Tuning a nanobody against a bacterial TatD-related DNase

Our target was a bacterial TatD-related DNase, with this sequence: MPIVLHAVYEAADIVCDLLEKYKVSRAHFHWFKGSDETMKRMMRNGYYISITPDVLHKEKIRKIVSYYPLEYMMVETDGPWEFQEDVITHPRMIREVLKEISSIKNISIDKVAKTIYENTSQFYLKG

Our starting binder was this 113-residue nanobody: EVQLVESGGGVVQPGGSLRLSCVASRIPFSKYAMAWYRQTPGNQRDWLATIISNGDTLYADSVKGRFTVSRDNAKNTVYLQMNSLRPEDTALYYCRDQNLGYWGQGTLVTVSS

In silico complex, binder last:
Amino acid sequence: MPIVLHAVYEAADIVCDLLEKYKVSRAHFHWFKGSDETMKRMMRNGYYISITPDVLHKEKIRKIVSYYPLEYMMVETDGPWEFQEDVITHPRMIREVLKEISSIKNISIDKVAKTIYENTSQFYLKG
Amino acid sequence: EVQLVESGGGVVQPGGSLRLSCVASRIPFSKYAMAWYRQTPGNQRDWLATIISNGDTLYADSVKGRFTVSRDNAKNTVYLQMNSLRPEDTALYYCRDQNLGYWGQGTLVTVSS
């Protein structure tokens, strides 16, 4: 059963402890702003993260995008909305986030968008 | 089509060293993050190390201090220098591009007494 989480900083490590203890393999972390150590842990476990508009101006978020596999990324705005709803409601902001991911990853914006859409489908529709 | 080809695997004694290579083709290699993973039978592939385009690196705790990832952009090659090898390092080692997500076919490392 997939789990969707709002866990930042030290709370993210506590959540990882619980996910590992109960052998939960499918988790999606909204609003991830944790340490390099927490990012490494999440990468080993194959967890999904959301990239928010913070990528446009926060070096910590840009660093995460540089290291994290694109296949485990999703995109969202600052609200609680799901990706497809965010595309309808906040299309310019979502496009700016995708454009920045495209620049950091050196992958066309169309391919980034397609991959992130497929990631969302893989996570929510498979489970 | 993108290809990643690993080499340098083999049999080595505990405490020994090996250097793995991964040659990439048909990607903008100098702009991509490259990573090494390993897999033992019955387990998921474990992330080991990543090197991003500017040369900065990140390591899993299990290999930090023993393994070094590096890159040669002129040769489209990423390396994994493995020192102080232990029997638990026995695995199939893969390179991966972290941007498009292609995998190599893997190279086997066996650490045996």

The site combined target helix residues, including K40, M43, R44, Y67 and K105, with loop residues such as E71, N106 and I107. Numbering is sequential along each chain and follows no antibody scheme. All the structures and binding effects you will meet were computed, and none was measured.

1. We began in the binder's CDR2 with L58V, where leucine rested against target K40 and Y67. All told, the variant was predicted to bind more weakly than the start. It could not be placed reliably, but the shorter valine may have lost some of that packing.

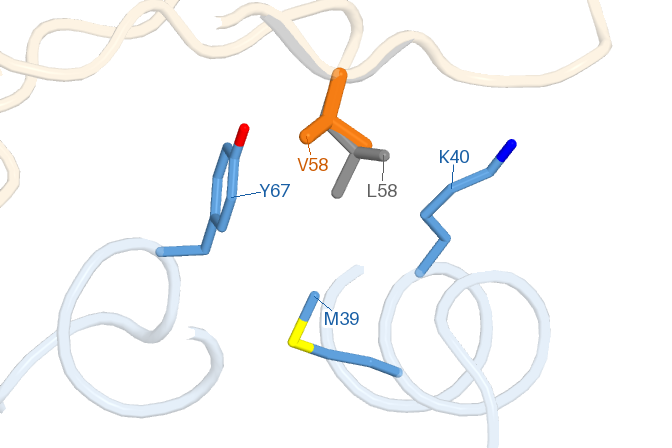
L58V laid onto the earlier pose beside target M39, K40 and Y67, with the old side chain gray, the new one orange and target residues blue. Only one of the repeated predictions is pictured each time, with dashes for its possible hydrogen bonds; the description keeps to bonds found in a majority of the models.

2. L58F put an aromatic ring in place of the same leucine, beside target K40 and Y67. Predicted affinity turned out lower, so the start remained the running best. No dependable pose emerged; perhaps the rigid ring fitted poorly where leucine had lain.

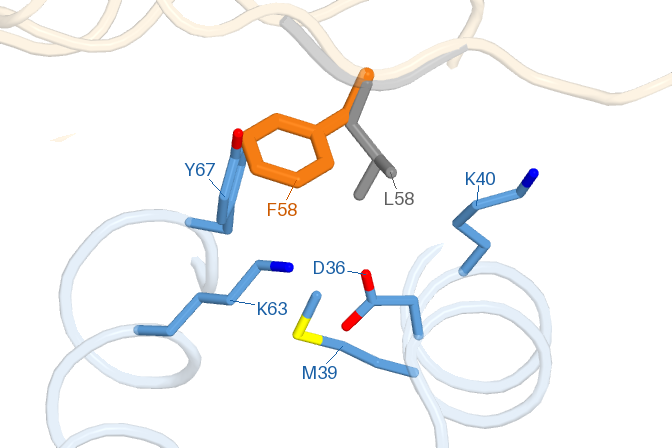
L58F laid onto the earlier pose, near target D36, K40 and Y67.

3. In CDR1, Y32H replaced a tyrosine that lay against target N106 and hydrogen-bonded to its backbone. Adding this edit was expected to make binding tighter, and the design became the running best. Histidine kept the hydrogen bond without the packing, while binder L100 lost its packing against target K111. These contacts did not explain the gain.

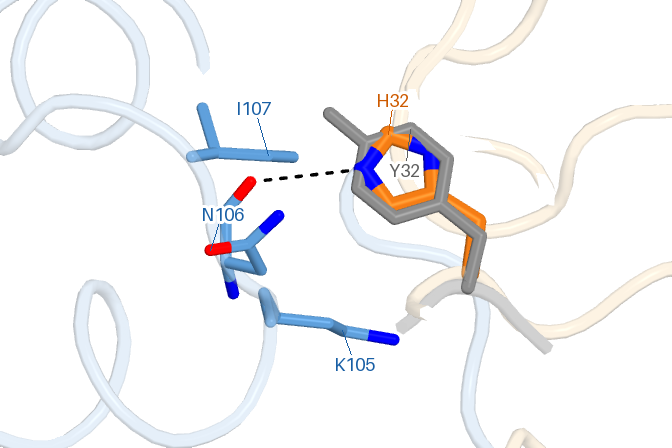
Y32H with target K105, N106 and I107.

4. With Y32H carried forward, L58I changed the leucine beside target K40 and Y67 to its isomer. The model said this greatly weakened the interface. It offered no trustworthy pose, but since size was unchanged, leucine's shape probably mattered in this arrangement.

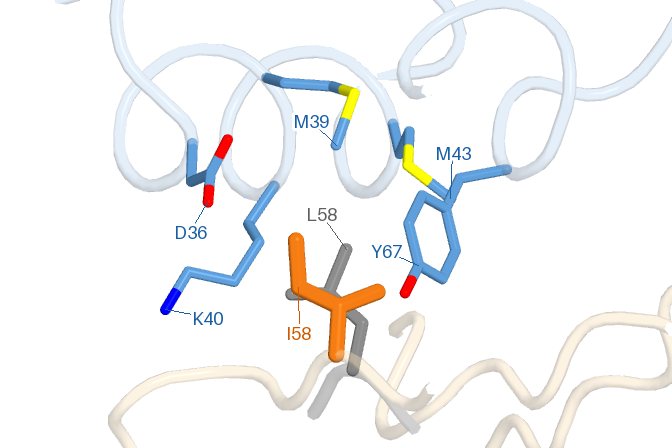
L58I with target K40, M43 and Y67.

5. I52L made the opposite swap in CDR2, where isoleucine touched target S66 and Y67. The binder was now predicted to engage the target far less readily. Its placement was uncertain, and moving the side chain's branch point may have spoiled a close fit.

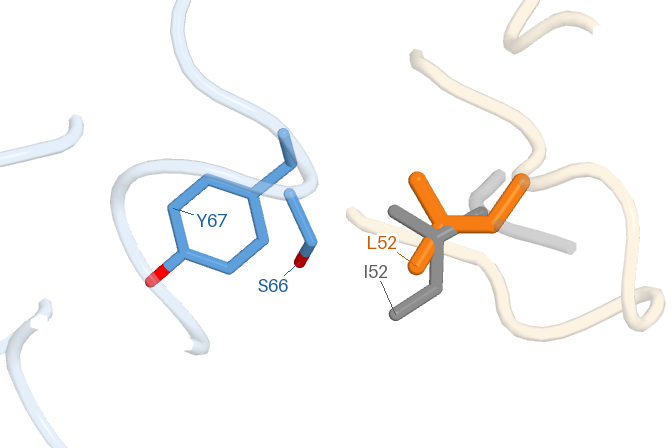
I52L with target S66 and Y67.

6. In CDR3, N99D replaced an asparagine that touched target K105 and I107 and hydrogen-bonded to the K105 backbone. The outcome was a predicted gain in binding, making Y32H/N99D the running best. Aspartate formed a salt bridge with target K105 and a hydrogen bond to the backbone of target L70, so charge pairing plausibly helped. The pose also shifted: binder P28, H32 and I52 gained packing against target N106, I107 and M43, respectively. Meanwhile, binder H32 lost its hydrogen bond to target N106, and framework W47 came away from target K40 and M43.

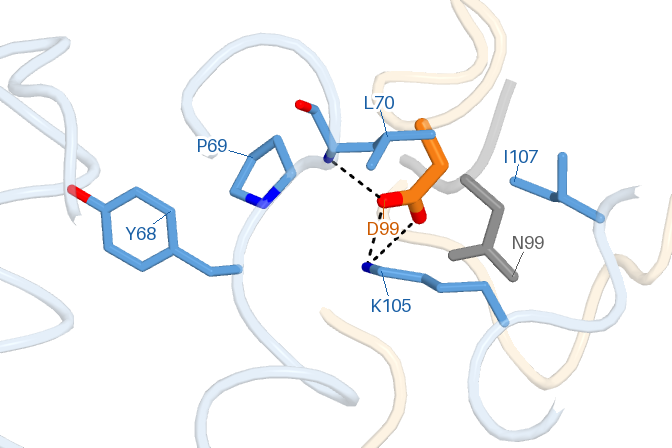
N99D with target L70, K105 and I107.

7. Next came L58V, at a leucine that now lay against target K40, M43 and R44. All told, this variant was predicted to bind far more strongly, and Y32H/L58V/N99D became the running best. Valine kept contact with K40 and R44, while binder Q98 gained packing and hydrogen bonding with target E71, including a backbone-to-backbone link. The smaller side chain may have let CDR3 settle closer in the shifted pose. Notice that the same edit had been unfavorable in the starting design.

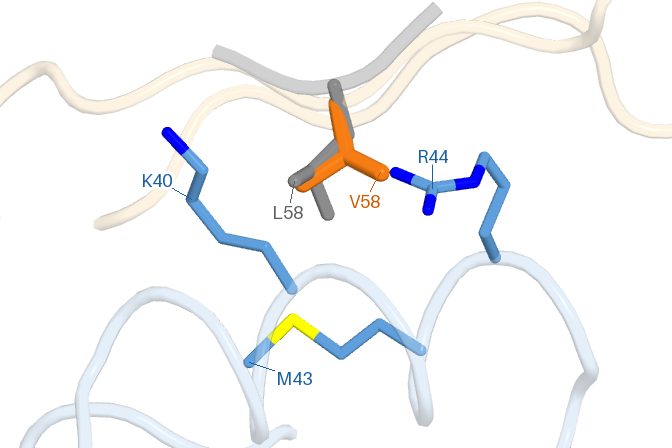
L58V with target K40, M43 and R44.

8. I52W enlarged the CDR2 isoleucine that sat against target M43 and Y67. Computed affinity turned out lower, and the running best stood. Tryptophan touched both residues and reached target K40, but the binder adopted a different pose. Its bulk may have displaced a better overall arrangement.

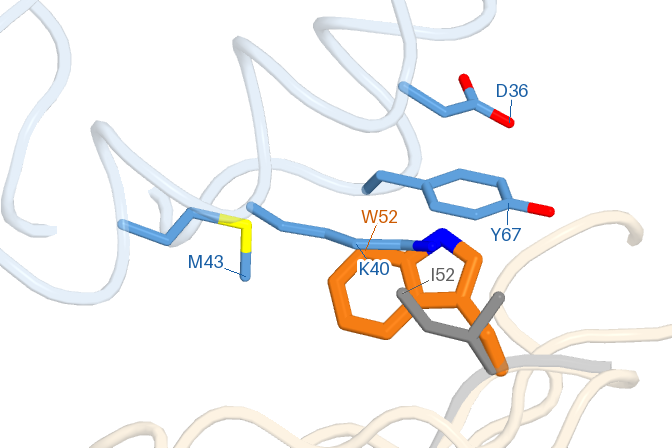
I52W with the old binder laid onto the new pose, near target K40, M43 and Y67.

9. D99G removed the CDR3 aspartate that paired with target K105 and hydrogen-bonded to the L70 backbone. This edit was expected to make binding much weaker. No reliable pose was found; glycine could supply neither side-chain interaction and may also have loosened the loop.

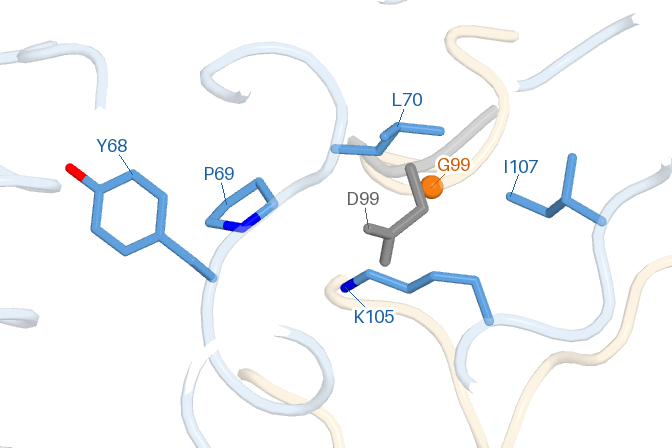
D99G laid onto the earlier pose, near target L70, K105 and I107.

10. T57A trimmed a CDR2 threonine that only grazed target K40. The model said this left the interface about as strong, and the edit was not kept. Alanine made no consistent target contact, suggesting that this side chain contributed little.

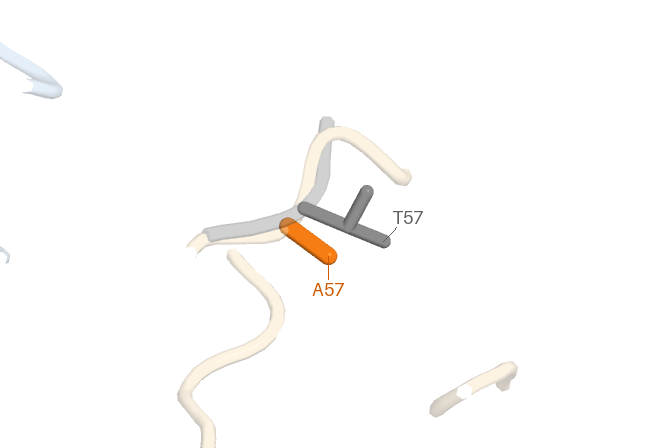
T57A, with no target residue near enough to be drawn.

11. In CDR3, L100S replaced a leucine that nestled against target I107 and K111, with its backbone hydrogen-bonded to K111. The binder was now predicted to attach far less readily. It had no convincing placement, and small, polar serine probably could not replace leucine's nonpolar packing.

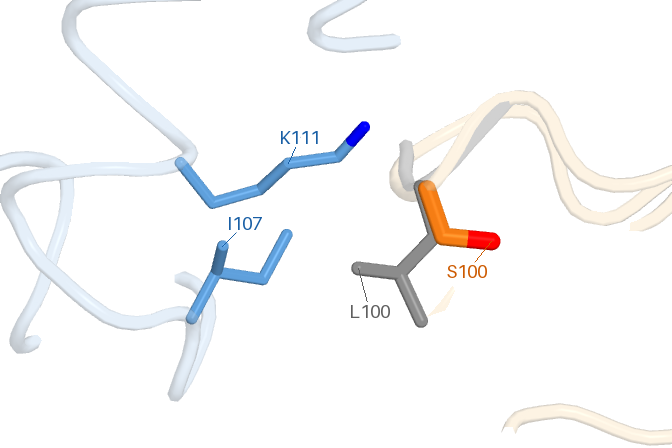
L100S laid onto the earlier pose, beside target I107 and K111.

12. K31L exchanged the CDR1 lysine that leaned on target N106. The outcome was no real change in predicted binding, so lysine stayed. Leucine merely brushed target S66, I104, K105 and N106, and the positive charge here seemed dispensable.

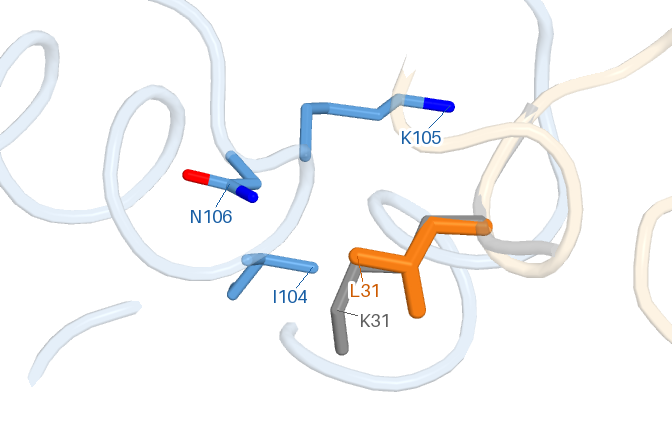
K31L with target I104, K105 and N106.

13. S53T added a methyl group to a CDR2 serine in faint contact with target S66. All told, the variant was predicted to bind about as well, and the running best was retained. Threonine hydrogen-bonded to the S66 backbone, but that bond may only have repaid the cost of giving up bonds to water.

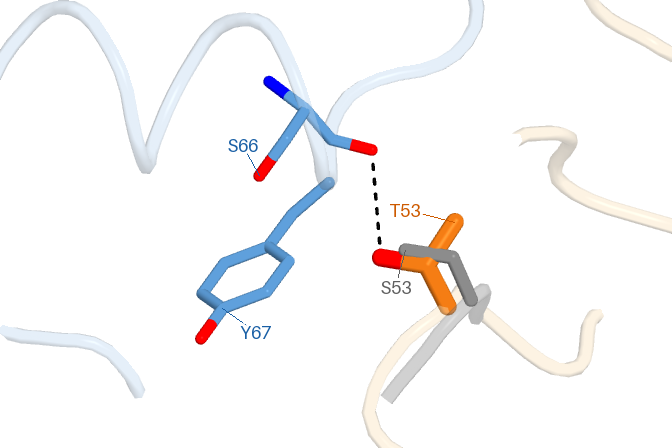
S53T with target S66 and Y67.

14. I52A cut back the isoleucine that contacted target M43 and Y67. Modelled affinity turned out far lower. The pose was unresolved, and alanine was probably too short to cover that hydrophobic patch.

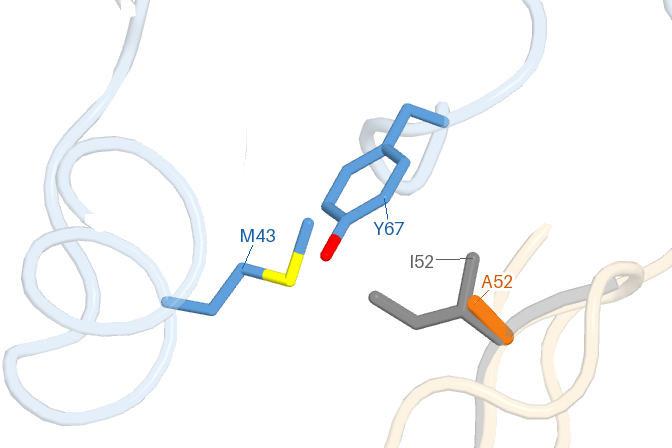
I52A laid onto the earlier pose, beside target M43 and Y67.

15. I52T put threonine in place of that same isoleucine against target M43 and Y67. Adding this edit was expected to make binding much weaker. No clear pose emerged. Threonine branched at the same carbon as isoleucine, but its smaller size and polar hydroxyl likely suited the patch poorly.

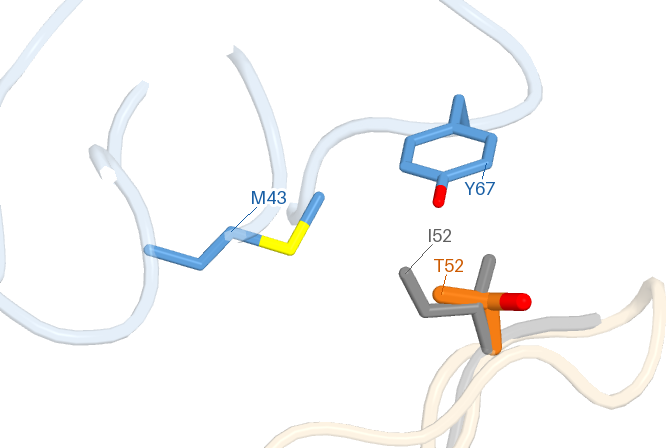
I52T laid onto the earlier pose, beside target M43 and Y67.

16. D56V replaced a CDR2 aspartate that touched and hydrogen-bonded to target Y67, while lying near the like charge of target D36. The model said the edit sharply weakened the interface, and it could not place the binder with confidence. Losing the hydrogen bond may have outweighed any relief from charge repulsion.

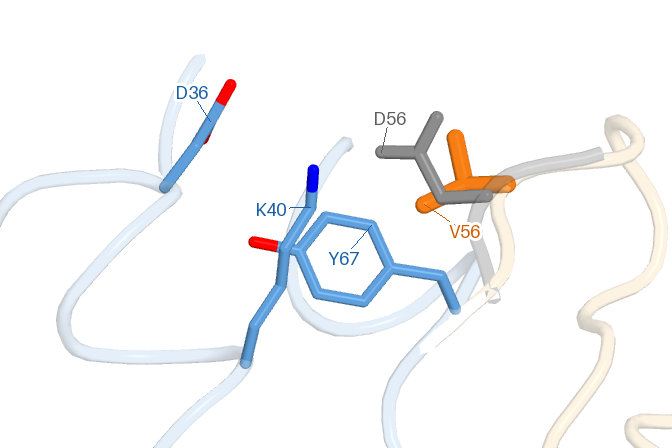
D56V with target D36, K40 and Y67.

17. L100N put an amide where the CDR3 leucine met target I107 and K111. The binder was now predicted to bind far less readily, and leucine stayed. There was no dependable pose to inspect, but as with serine, a polar side chain seemed a poor match for I107 and the hydrocarbon stem of K111.

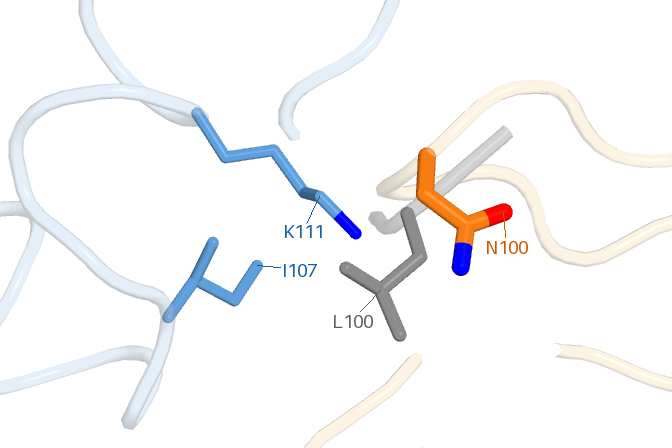
L100N with target I107 and K111.

The best design overall was the seventh, Y32H/L58V/N99D. Its interface was confidently modelled, and it was predicted to bind far better than the start.

Its sequence was: EVQLVESGGGVVQPGGSLRLSCVASRIPFSKHAMAWYRQTPGNQRDWLATIISNGDTVYADSVKGRFTVSRDNAKNTVYLQMNSLRPEDTALYYCRDQDLGYWGQGTLVTVSS

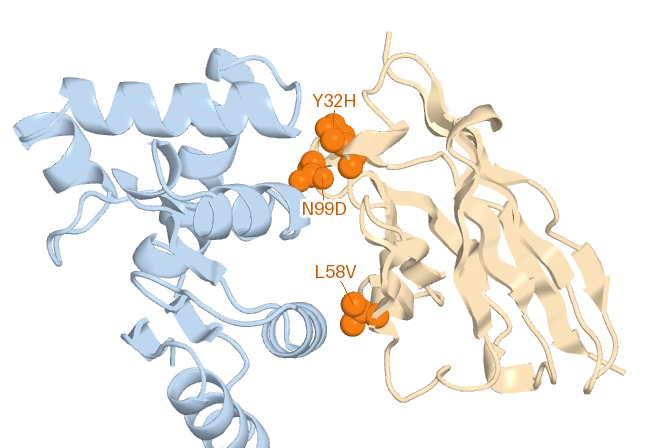
The whole final complex, with the target pale blue, the binder pale orange and the side chains of Y32H/L58V/N99D as orange spheres.

So what did this target want from a binder? The predictions favored well-fitted nonpolar side chains: isoleucine at binder position 52 against target M43 and Y67, and leucine at 100 against target I107 and K111. They also favored aspartate at 99, facing target K105 and the L70 backbone, and aspartate at 56, hydrogen-bonded to target Y67. Histidine was preferred to tyrosine at 32, and ended up hydrogen-bonded to the target's K105 backbone. Valine was preferred at 58, beside target K40 and R44, but only in the design carrying Y32H/N99D. Binder R96 and Q98 engaged target E71, and binder W47 met target R44, though no edit tested them.

The predictions argued against shrinking, enlarging or reshaping binder I52, making 100 polar, putting glycine at 99, or trading D56 for valine, while the edits tried at 31, 53 and 57 made little difference. Above all, they favored side chains that suited the binder's current pose.